# A nanobody against the monooxygenase YdhR

The nanobody covers a patch of YdhR, a monooxygenase from Pseudomonadota, made up of one helical face, a neighbouring strand and a short stretch of loop. Charged and aliphatic side chains lie close together on this surface.

Target sequence: MTFALLQVDFPFSGPWGQGLEGISHDLAADIASEPGLRWKIWTECQDQRVAGGLYLFESHAFAEKYLLKHSKRLADFGVQDLRAIIFDVNDALTAMTRGPI

Starting nanobody: QVQLQESGGGLVQAGGSLRLSCTTSGRTSSIRVMSWFRQAPGEEREFVGAIFKRSDATDYADSVKGRFTISRDNAKNTFYLQMNSLKTEDTAVYYCAAARGYTWRLPSDADYWGQGTQVTVSS

The target's helix presents H60, A61, E64, K65, L67, L68, S71 and K72; the loop adds D81 and L82, and the strand A84 and I86. Numbering runs sequentially along each chain, without an antibody scheme.

Structures and outcomes alike are computed: a prediction of the interface, not an assay, decides each verdict. Every mutant is made from, and compared with, the best design so far, called the incumbent.

## The CDR2 loop and CDR3 position 102

Y102V, in CDR3, makes predicted binding weaker. A small branched side chain replaces an aromatic ring and its hydroxyl. Neither this mutant nor the starting design can be placed reliably on the target, so the loss cannot be traced to a contact.

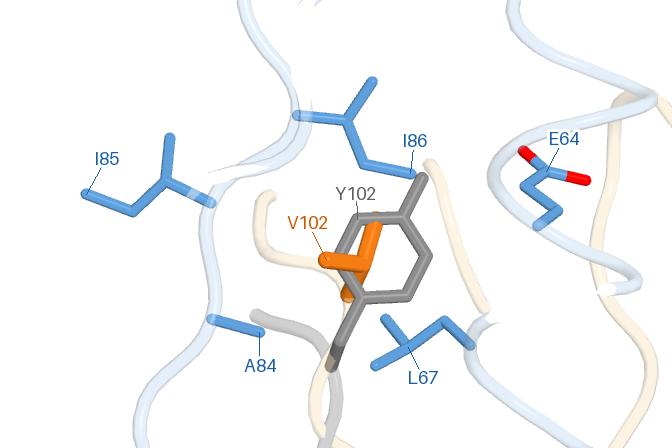
Y102V near target E64, L67 and I86, with the old side chain in gray, the new one in orange and target residues in blue. The close-ups each come from a single predicted structure, whose polar contacts are dashed; the text goes by what most predictions agree on, which may be fewer bonds.

With D59N in CDR2 and Y102F in CDR3, the computed direction of binding is downward. One mutation removes a charge and the other a hydroxyl, but their effects cannot be separated, and the binding geometry remains uncertain.

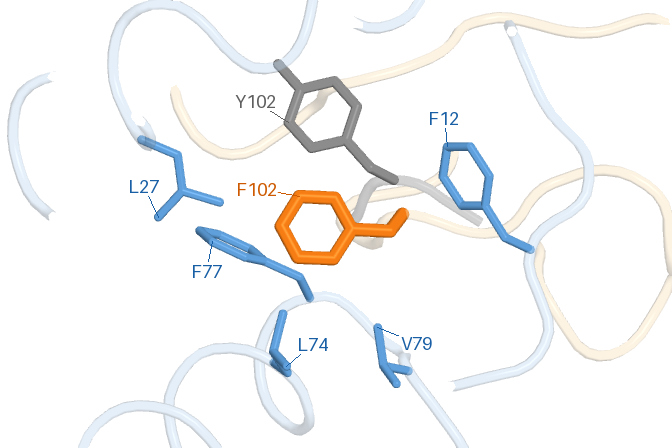
Y102F, with the old binder laid onto the new pose, near target F12, L27, L74, F77 and V79.

Due to S55A, in CDR2, the modelled interaction is undermined. Only a hydroxyl is removed, which suggests that this group is useful, although no dependable structure identifies a partner for it.

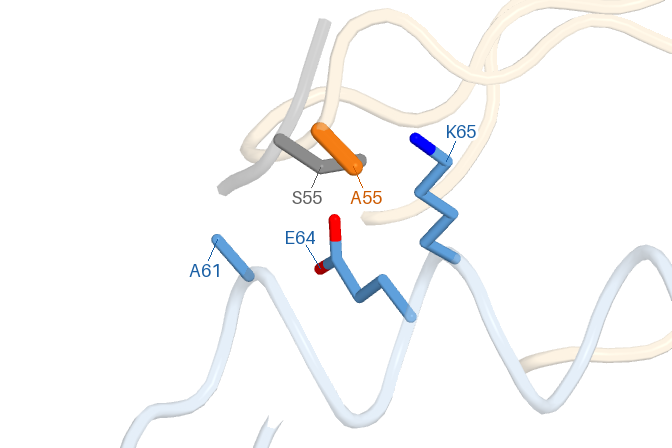
S55A beside target A61, E64 and K65.

The F52W/Y102F mutant's predicted affinity decreases. It enlarges a CDR2 ring and removes the CDR3 hydroxyl, again without a trustworthy placement to explain the result. The starting design remains the incumbent.

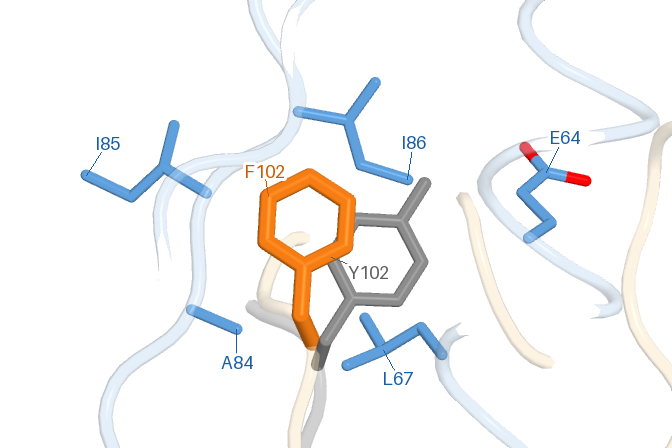
Y102F beside target E64, L67, A84, I85 and I86.

K53L, R54Y and D59E, all in CDR2, amount to a large upgrade in predicted binding, and this mutant becomes the incumbent. The nanobody now adopts a well-defined position. Its Y54 lies against target H60 and E64, with a backbone hydrogen bond to the latter; its E59 rests on target L68, while L53 only grazes target E64.

Exchanging two flexible, positive side chains for a leucine and a tyrosine may give the loop a surface that fits the helix better. The three mutations arrive together, however, so none can claim the gain alone.

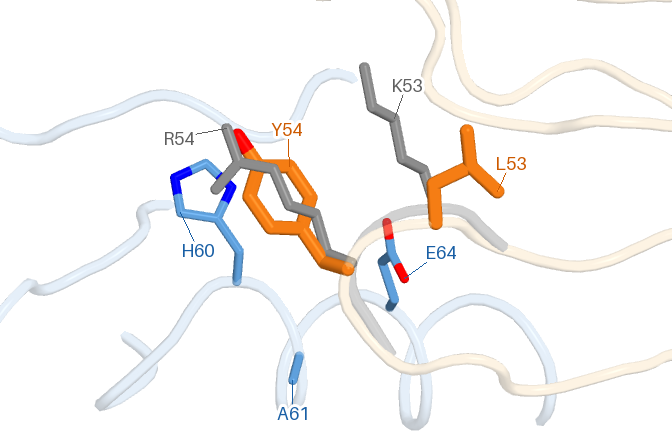
R54Y and K53L beside target H60, A61 and E64.

The computed effect of F52L is favorable, and the mutation is carried forward. Binder position 52 lies against target E64 and L68 both before and after. Since the partners are unchanged, the contacts do not explain the gain; perhaps leucine fits between them more comfortably than a rigid ring.

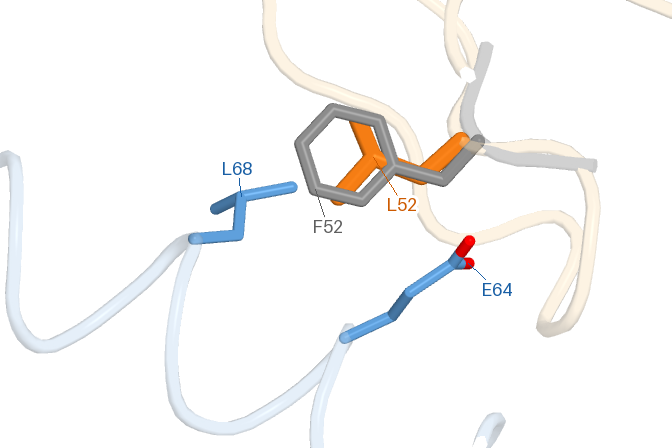
F52L beside target E64 and L68.

## The helical face around target E64 and L68

R32K in CDR1 and Y102L in CDR3 make predicted binding far weaker. In the incumbent, Y102 hydrogen-bonds to target E64 and lies across E64, L67 and I86, spanning helix and strand. Leucine keeps the nonpolar contacts with L67 and I86 and adds target I85, but loses E64 altogether. Binder position 32 only brushes E64 with either side chain. The lost tyrosine is therefore the likelier cause, though this pair does not isolate it.

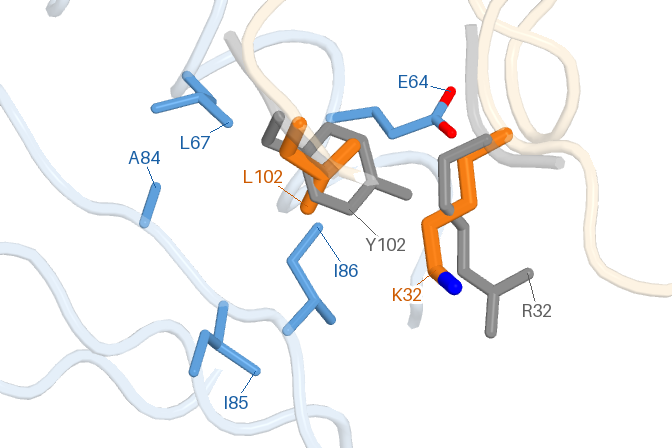
Y102L and R32K with target E64, L67, I85 and I86.

For Y54Q in CDR2 with T103M in CDR3, modelled binding moves downward. Glutamine preserves the packing against target H60 and E64 and the backbone hydrogen bond. Binder position 103 stays at the fringe of target L82, and binder S55 even gains packing against E64. No lost contact accounts for the decline, although a flat ring may cover the helix better than an amide.

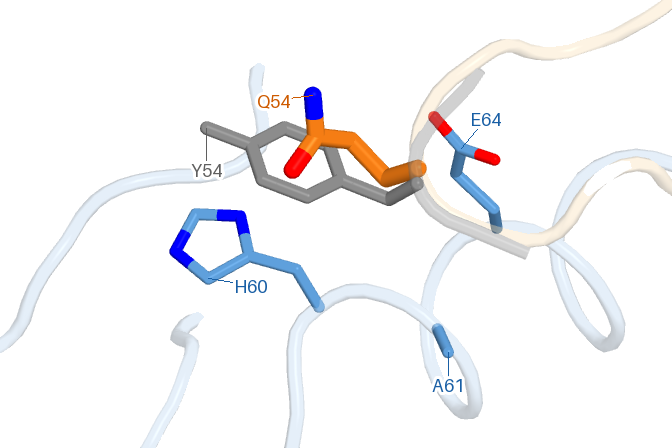
Y54Q beside target H60, A61 and E64.

Under T58M, in CDR2, the predicted interaction is essentially undisturbed. Threonine and methionine both make only glancing contact with target L68, so the longer side chain appears to find nothing more to hold. The incumbent keeps T58.

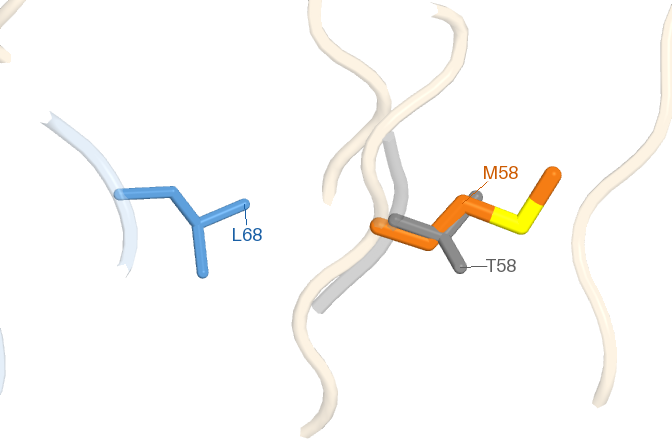
T58M beside target L68.

The R32K/Y54R/E59D mutant's expected affinity decreases. Two of these mutations restore starting residues, and both add polar contacts: R54 hydrogen-bonds to target H60, and D59 forms a salt bridge with target K72, each keeping its predecessor's contacts. Binder S55 gains packing against target E64, and position 32 remains marginal.

Elsewhere, however, binder L52 loses target L68, and binder R105 loses its hydrogen bond to target S71. Exposed polar pairs compete with water and often yield little net energy, so the new ones may not repay these losses.

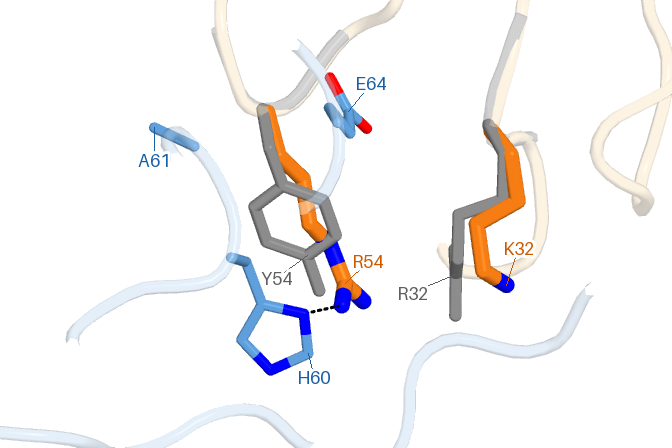
Y54R and R32K with target H60, A61 and E64.

L52K, Y102I and W104M together are a large downgrade in predicted binding. In the incumbent, L52 and W104 both press on target L68, L52 also meets target E64, and Y102 links E64 to the strand. The mutant has no reliable docked position. Placing a charge beside a nonpolar patch while removing two CDR3 rings plausibly dismantles this cluster, but the share of each mutation is unknown.

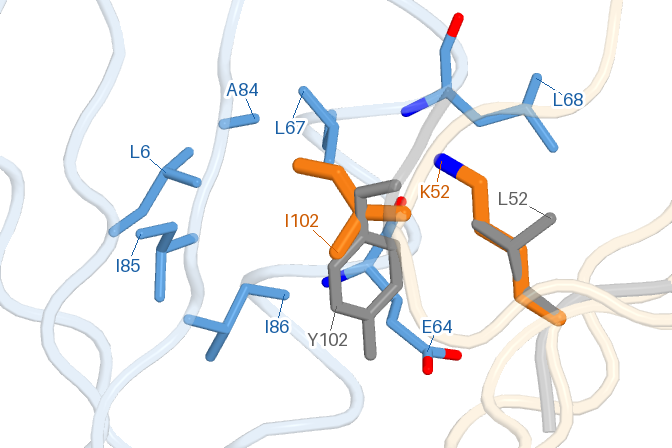
Y102I and L52K, with the mutant laid onto the earlier design's pose, near target E64, L67, L68 and I86.

## CDR3 beyond position 104, and CDR1

The modelled effect of L106R with A110Y, both in CDR3, is favorable, and the pair joins the incumbent. Neither original residue holds a steady contact with the target. Afterwards, R106 just reaches target D81, while Y110 still has no consistent partner. Attraction between arginine and aspartate, or a change in loop shape, could contribute, but such sparse contacts leave the gain largely unexplained.

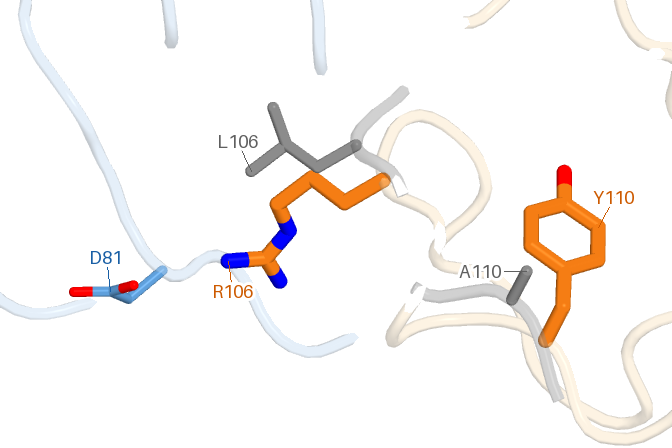
L106R and A110Y with target D81.

R32I and R105I make predicted binding far weaker. In the incumbent, R32 skims target E64 and R105 hydrogen-bonds to target S71; with both replaced, the nanobody can no longer be placed with confidence. Isoleucine has neither the reach nor the polar groups of arginine, which could matter at either position.

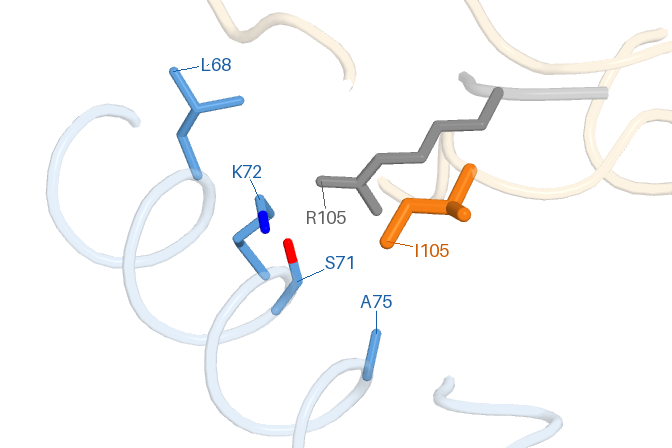
R105I near target L68, S71, K72 and A75.

With R105K alone, the direction of computed binding is downward. Lysine retains the positive charge, but loses the hydrogen bond to target S71 and finds no lasting contact in its place. Charge thus seems insufficient here: arginine's longer side chain and multiple hydrogen-bond donors may be what allow it to engage the serine.

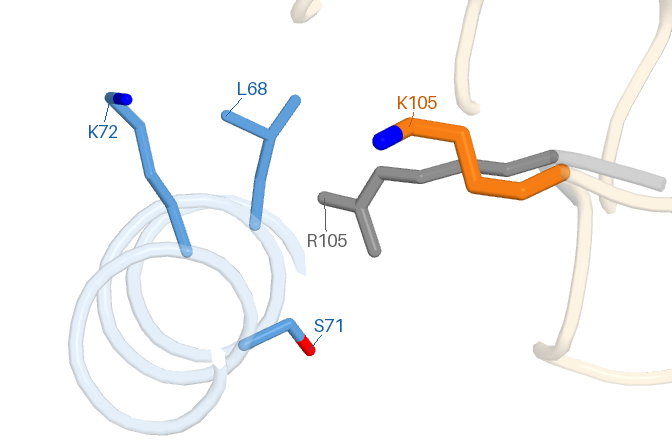
R105K near target L68, S71 and K72.

## CDR2 against target H60 to K65

Due to S55R, the predicted interaction is severely undermined. The incumbent's serine nestles against target A61 and K65 and makes both backbone and side-chain hydrogen bonds to target E64. With arginine, no dependable binding geometry remains. The site probably lacks room for so long a side chain, and the earlier decline with alanine suggests that small size without a hydroxyl is not enough.

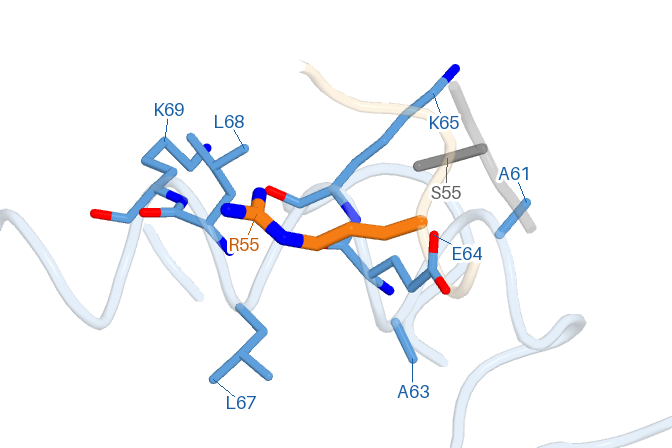
S55R, with the mutant laid onto the earlier design's pose, near target A61, E64, K65 and L68.

The Y54G/S55T mutant's computed affinity decreases sharply. The incumbent's Y54 and S55 together cover target H60, A61, E64 and K65, whereas the mutant's placement is uncertain. Glycine removes the ring and loosens the backbone, while threonine keeps a hydroxyl but adds a methyl group that may crowd the helix. Either change, or both, could be responsible.

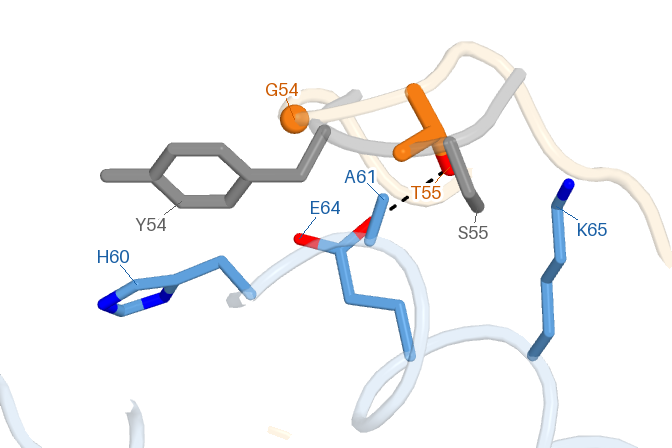
S55T and Y54G beside target H60, A61, E64 and K65.

## The interface as a whole

The best design of the series carries F52L, K53L, R54Y, D59E, L106R and A110Y. Its interface is modelled with confidence, and its predicted binding is far better than that of the starting nanobody.

Final sequence: QVQLQESGGGLVQAGGSLRLSCTTSGRTSSIRVMSWFRQAPGEEREFVGAILLYSDATEYADSVKGRFTISRDNAKNTFYLQMNSLKTEDTAVYYCAAARGYTWRRPSDYDYWGQGTQVTVSS

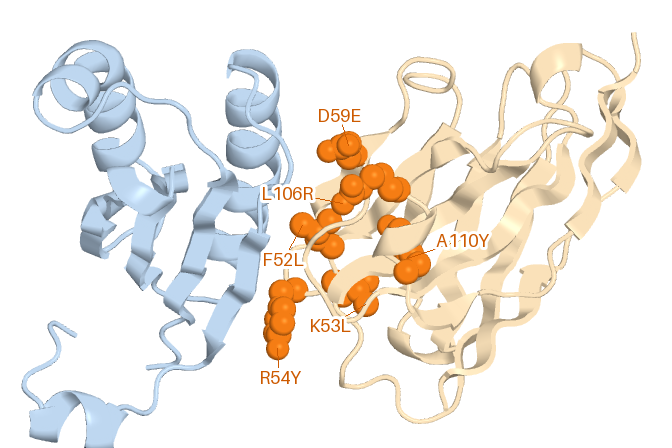
The whole final complex, with the target in pale blue, the binder in pale orange and side chains that differ from the start as orange spheres.

The predictions favor a binder that surrounds target E64 with hydrogen bonds and packing while covering the nonpolar L67 and L68 nearby. In CDR2, this means leucine rather than phenylalanine at 52, probably a tyrosine at 54 against target H60 and E64, and a small, hydrogen-bonding serine at 55. In CDR3, it means a tyrosine at 102 that bonds to target E64 and lies across L67, A84 and I86, and an arginine at 105 for target S71. Binder W104 covers target L67 and L68, although it is never varied alone.

Binder L53, E59, R106 and Y110 are supported only as members of their groups, and position 58 tolerates methionine. The predictions disfavor bulk or loss of the hydroxyl at 55, aliphatic replacements at 102, and even a conservative lysine at 105. They also caution against adding peripheral polar contacts when existing contacts with the helix are lost in exchange.